# Mutating a minibinder against elongation factor Tu

The target was elongation factor Tu from Clostridia.

Target sequence: MDRKEIERGQVLAKPGSIKPHTKFNAEVYVLTKEEGGRHTPFFNGYRPQFYFRTTDVTGVAHLPEGVEMVMPGDNVKISIDLITPIAIEEGLRFAIREGGRTVGAGVVTGVRE

Starting minibinder: GPEGYATEDERRNMWQFYRKDPERFFRVYRKFAEKYGLNEEELAEAFGGYSEENLKELFKEMDKEDERRRR

Predicted starting complex, target first:
Amino acid sequence: MDRKEIERGQVLAKPGSIKPHTKFNAEVYVLTKEEGGRHTPFFNGYRPQFYFRTTDVTGVAHLPEGVEMVMPGDNVKISIDLITPIAIEEGLRFAIREGGRTVGAGVVTGVRE
Amino acid sequence: GPEGYATEDERRNMWQFYRKDPERFFRVYRKFAEKYGLNEEELAEAFGGYSEENLKELFKEMDKEDERRRR
């Protein structure tokens, strides 16, 4: 396989339908303390790990306009900016983790970049 | 420092919101109590075991620590 075929193959072999992204929207459920989750609300700028498949990626959660904080037990829509690109698409499920402990779960509702 | 059971990450998350606008933080804190009809104990429990006064003390300590790290 020569270099031109490899380069064309890379373009064609990984369909652009699942590209690396750093920015997406999600709907999340935040575990209660009794479920093993957080002891406090979190606020805009919350910086947990987002666990996709087998990989934790640190990212920043941005709260919707008019939402001051998110309580354990809430369902909320958030915008997430990851520090490292990862393959994501609408419908992909993930966990939210702190120090290896699951504190929430979500589903990607759209990709922003 | 003040008594509470929030993790280091939880304390830092609250402090980061507080430092942007301290008056807003405590307005949000008190409005939460009003919205859900919480007494002082219940409100503290929702915020990692910290009363409003203990949060003020906690954030004052974290502000001092942050200033020392930047010097």

Every structure and outcome here was computed, and none was measured in a lab.

## N13E

N13, in the binder's first helix, lay against target F42 and hydrogen-bonded to the backbone of F43. Carrying N13E, the binder improved on the starting design in predicted binding and became the running best.

E13 formed a salt bridge with target R38, which probably outweighed sitting near the negative target E98. Elsewhere, binder Y5 gained packing against target K33, and binder F25 lost contact with target F43.

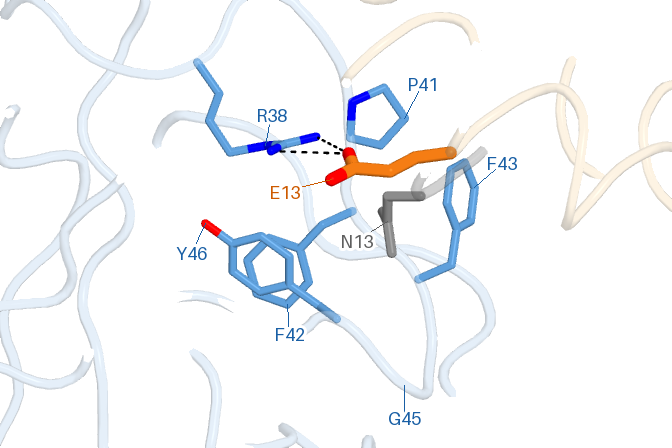
N13E beside target R38, F42 and F43, with the old side chain gray, the new one orange and target residues blue. The close-ups each come from a single predicted structure, whose polar contacts are dashed; the discussion ignores those that don't recur across predictions.

## E10R

Binder E10, in helix 1, hydrogen-bonded to both the backbone and side chain of target H39, packed against H39 and T40, and lay near E98. With E10R, the binder was predicted to bind far worse than the running best.

No reliable bound arrangement emerged. Arginine might have suited the charge of target E98, but its side chain cannot accept hydrogen bonds as glutamate does, which likely mattered more.

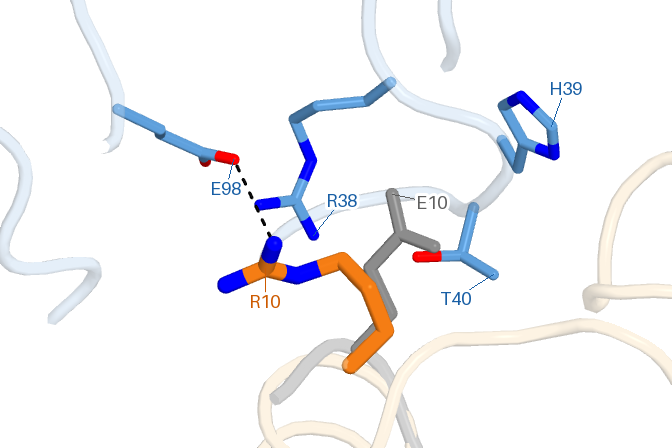
E10R with target R38, H39, T40 and E98.

## F25R

F25, in binder helix 2, rested against target M69. The F25R mutant was expected to bind much less avidly than the running best.

The candidate could not be placed on the target with confidence. A charge was presumably a poor substitute for an aromatic ring beside methionine, though the binder's own packing may also have suffered.

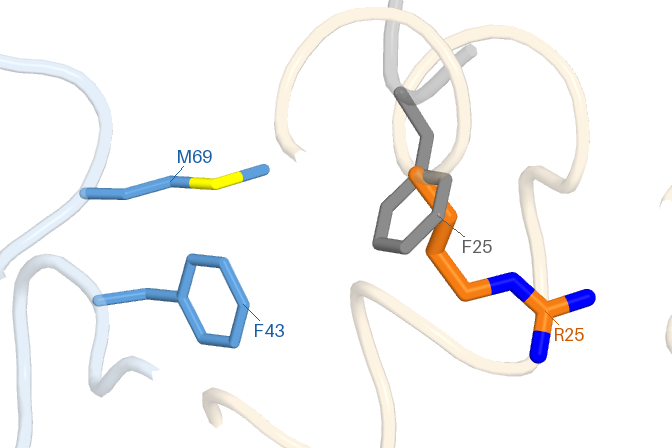
F25R overlaid on the earlier design's pose, near target F43 and M69.

## E10W

This candidate put tryptophan in place of binder E10, the hydrogen-bonding partner of target H39. Predicted affinity after E10W was sharply reduced from that of the running best.

The binding mode became uncertain. A bulky indole probably could neither reproduce the carboxylate's hydrogen bonds nor fit the same space against target H39 and T40.

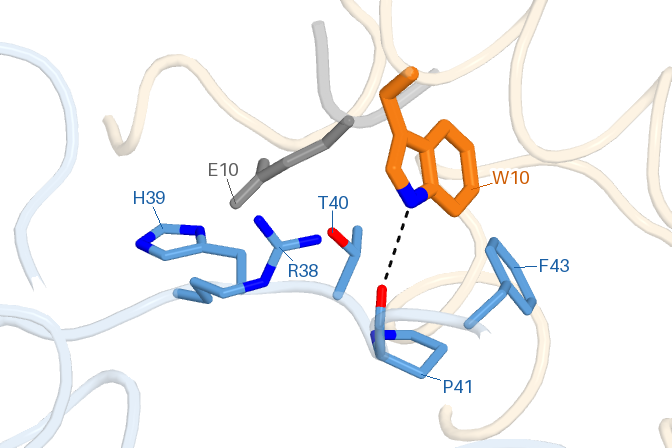
E10W among target R38, H39, T40, P41 and F43.

## E13T

Binder E13 was paired with target R38 and sat near E98. Carrying E13T, the binder was impaired in modelled binding relative to the running best.

There was no dependable pose to read contacts from. Threonine is short and neutral, so loss of the salt bridge was the likeliest cause.

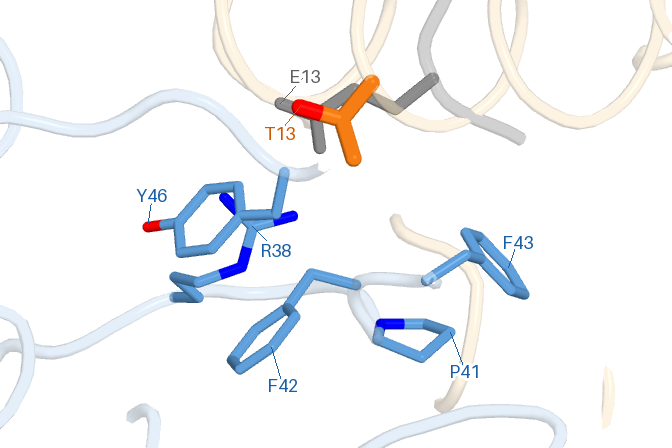
E13T with target R38, F42, F43 and Y46.

## E45Q

E45, in binder helix 3, made a salt bridge with target K33 but also lay near the like charge of E34. With E45Q, the binder was predicted to bind about as well as the running best, and E45 was retained.

Q45 only grazed target H39. Removing an attraction and a repulsion together may have left little net change.

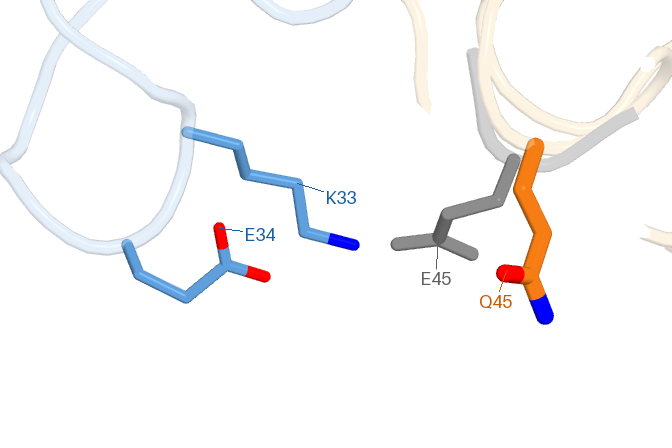
E45Q next to target K33 and E34.

## A46S

A46, in binder helix 3, made only glancing contact with target H39, T40, P41 and M71. The A46S mutant was expected to bind much as the running best did, and was not kept.

Serine brushed the same residues, and binder E45 no longer sat close to target E34. The small added hydroxyl apparently found nothing useful to do.

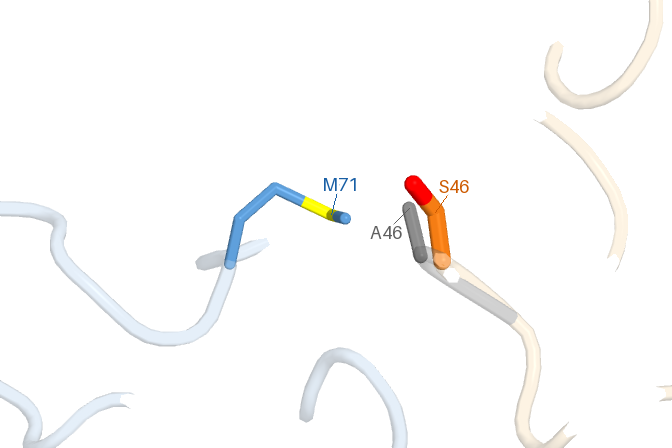
A46S beside target M71.

## V28E

V28, in binder helix 2, packed against target E68 and M69. Computed affinity after V28E improved, making N13E+V28E the running best.

E28 still leaned on target E68, now with two negative charges close together. The contacts did not explain the gain. Glutamate generally suits a helix better than valine does, so the benefit may have arisen within the binder.

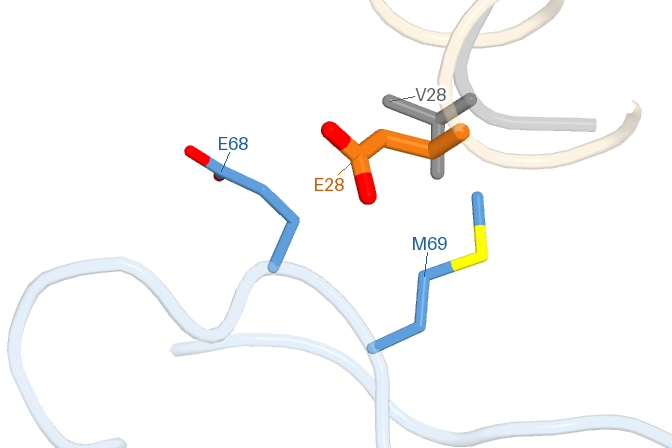
V28E alongside target E68 and M69.

## G4E

G4, in the loop before binder helix 1, had no consistent contact with the target. Carrying G4E, the binder was severely impaired in predicted binding compared with the running best.

Its placement became unreliable, and no lost contact of G4 accounted for that. Perhaps the loop needed glycine's flexibility, or the new charge was repelled by target E34 and E35.

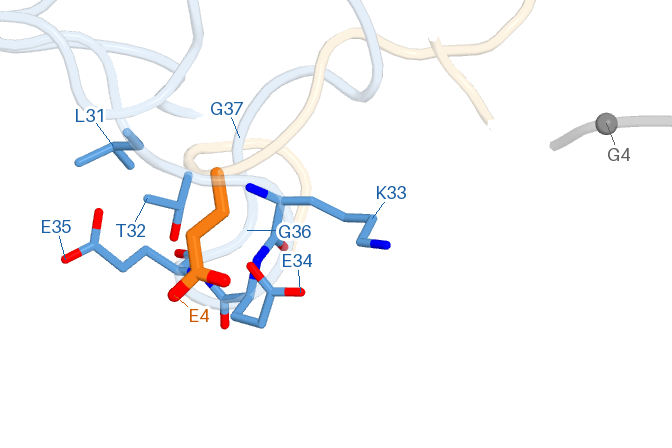
G4E overlaid on the earlier design's pose, by the target stretch from L31 to G37.

## E10Q

Here an amide replaced the carboxylate of binder E10, which hydrogen-bonded to target H39 and lay against H39 and T40. With E10Q, the binder was modelled as binding far worse than the running best.

Q10 kept the packing on target T40 but lost the interactions with H39. Since glutamine is nearly the same size as glutamate, the carboxylate itself seemed to be what counted.

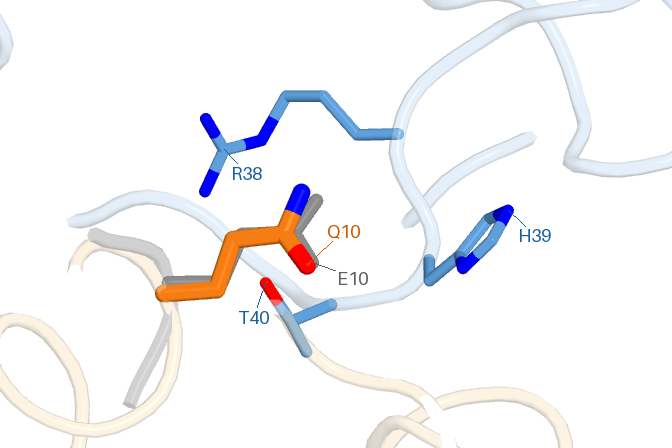
E10Q facing target R38, H39 and T40.

## Y36R

Y36, in binder helix 2, hydrogen-bonded to target D74. The Y36R mutant was expected to bind more avidly, so the running best became N13E+V28E+Y36R.

R36 formed a salt bridge with the same aspartate. The gain plausibly came from giving an acidic partner a complementary charge in place of a neutral hydroxyl.

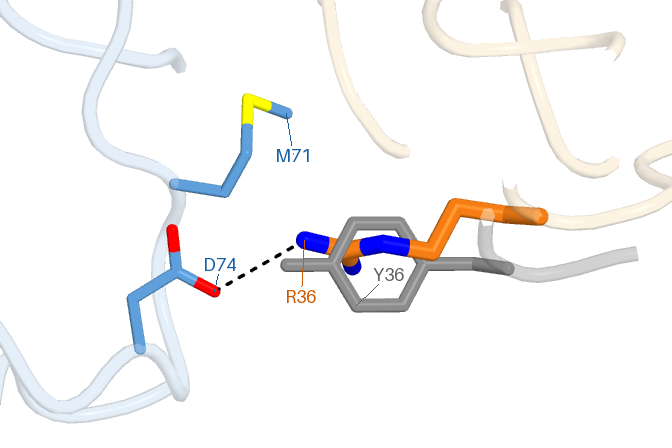
Y36R with target M71 and D74.

## K64E

K64, in binder helix 4, made no lasting contact with the target. Predicted affinity after K64E was essentially unchanged, and the running best stayed as it was.

E64 found no target partner either. The position was probably too far from the interface for a charge reversal to register.

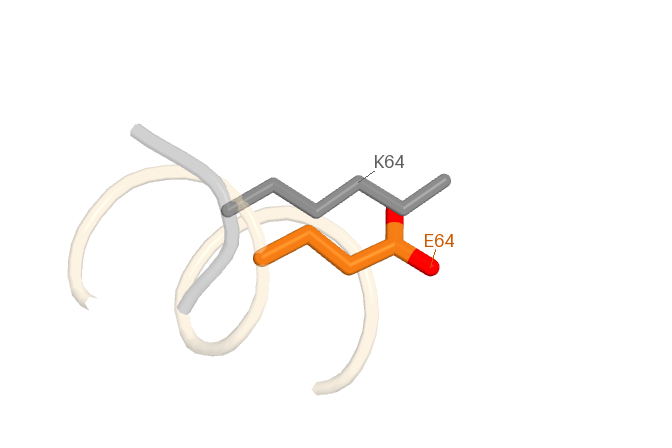
K64E, with no target residue near enough to be drawn.

## F17I

F17, in binder helix 1, sat against target F43 and M69. Carrying F17I, the binder fell far below the running best in computed binding.

No trustworthy complex resulted. Isoleucine is also hydrophobic, but its shorter, branched side chain probably could not span those two target residues as the flat ring had.

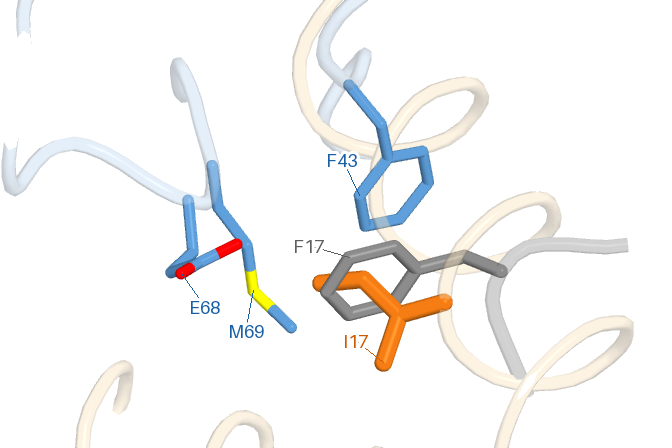
F17I overlaid on the earlier design's pose, with target F43, E68 and M69.

## Y29I

Y29, in binder helix 2, only skimmed target M69. With Y29I, the binder was predicted to bind like the running best, and the mutation was not carried forward.

I29 touched target M69 just as lightly, while binder F17 and E28 lost their packing against it. Those shifts seemed to cost little, and position 29 itself looked peripheral.

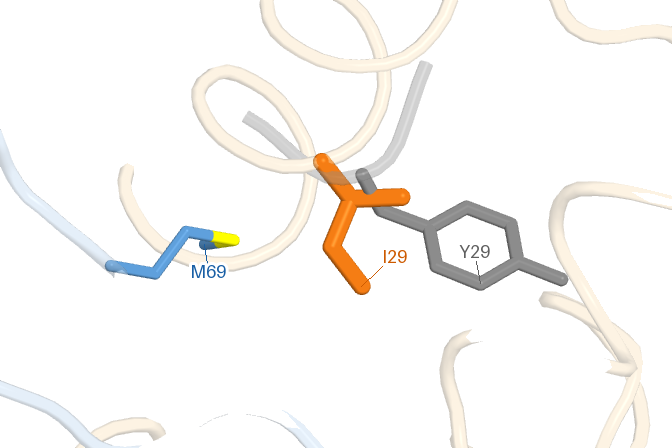
Y29I near target M69.

## E10D

This mutation shortened binder E10, which held target H39 through hydrogen bonds and packed against H39 and T40. The E10D mutant was expected to bind far less avidly than the running best.

D10 still touched target T40 but no longer engaged H39, suggesting that the carboxylate needed glutamate's reach. Binder F17 gained contact with target E68, binder F25 met target M69, and binder E13 was no longer near target E98, but these shifts did not compensate.

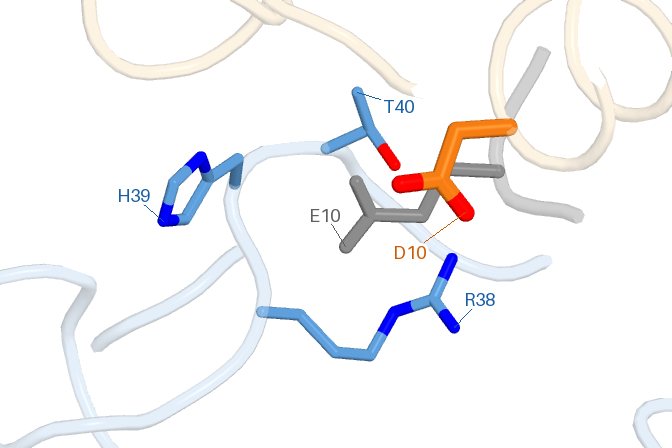
E10D beside target R38, H39 and T40.

## F47Y

F47, in the loop after binder helix 3, nestled against target P41, M69 and M71. Modelled affinity after F47Y was greatly reduced relative to the running best.

Y47 kept target P41 and M69 but lost M71. This nonpolar patch probably had trouble accommodating a hydroxyl, which takes up room and is costly to bury without a partner.

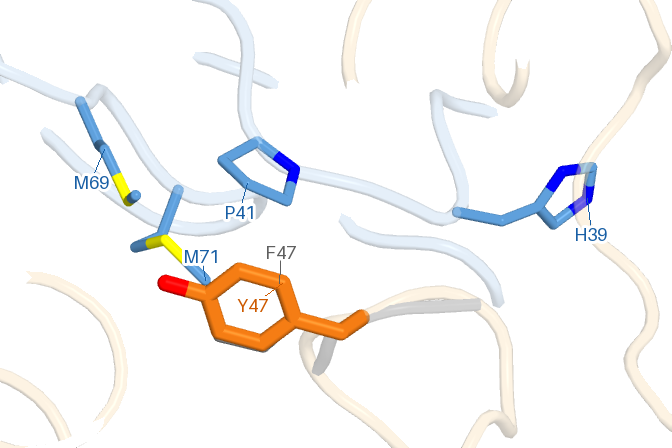
F47Y among target H39, P41, M69 and M71.

## E13Q

Binder E13, salt-bridged to target R38 and close to E98, was changed to glutamine. Carrying E13Q, the binder was heavily impaired in predicted binding against the running best.

The candidate had no well-defined position on the target. Glutamine kept the length without the charge, and asparagine and threonine had also fared worse than glutamate, so the pairing with target R38 was the likely common factor.

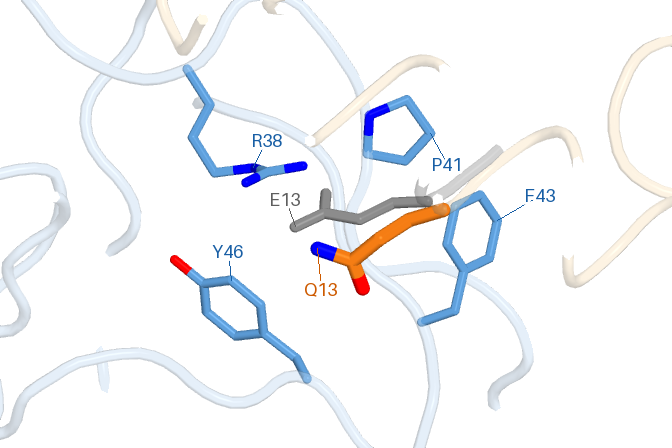
E13Q overlaid on the earlier design's pose, with target R38, P41, F43 and Y46.

## A46L

Leucine replaced binder A46, which lightly brushed target H39, T40, P41 and M71. With A46L, the binder was predicted to bind better than the running best, and the mutation was kept.

L46 packed against target M71, and binder F25 gained contact with target M69. The larger nonpolar side chain probably filled space that alanine and serine had left open.

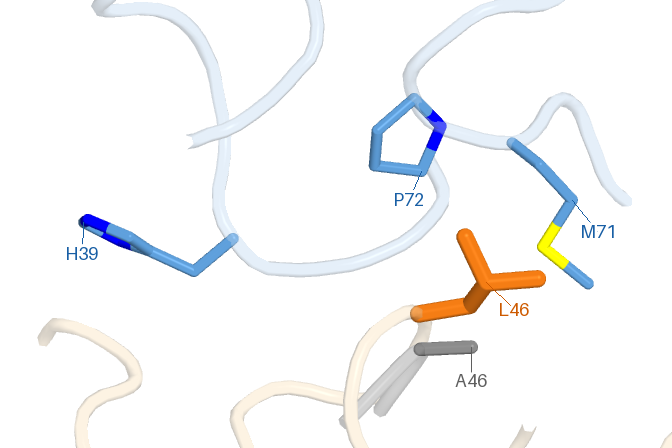
A46L with target H39, M71 and P72.

## The overall best and what this target wants

The best design was N13E+V28E+Y36R+A46L. It was predicted to bind far better than the starting minibinder, and its interface was modelled with confidence.

Final sequence: GPEGYATEDERREMWQFYRKDPERFFREYRKFAEKRGLNEEELAELFGGYSEENLKELFKEMDKEDERRRR

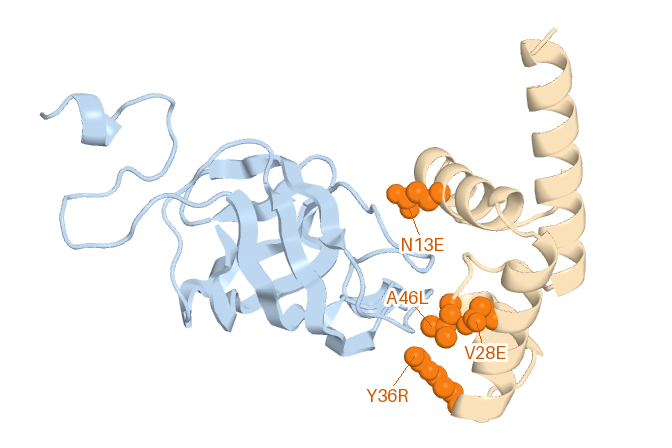
The whole final complex, with the target pale blue, the binder pale orange and the side chains that differ from the start as orange spheres.

The predictions favored precise polar contacts around target R38 and H39. Binder position 10 needed glutamate to hydrogen-bond to H39, and even aspartate and glutamine were very poor substitutes. Position 13 did best as a glutamate facing R38. Binder Y5 and the backbone of G48 also held target H39, though neither was varied.

They also favored nonpolar cover for target P41, F43, M69 and M71: phenylalanine at binder positions 17, 25 and 47, and leucine at 46. Binder M14 and F32, both untested, shared that surface. Target D74 was better served by arginine than tyrosine at binder position 36, echoing the salt bridge from binder R24 to target E68. Glutamate was preferred to valine at binder position 28, for reasons the contacts left unclear.

The predictions argued against neutralizing binder E10 or E13, shortening E10, removing the ring of F17 or F25, adding a hydroxyl to F47, or putting glutamate at G4. E45Q, A46S, Y29I and K64E were tolerated but brought no computed gain.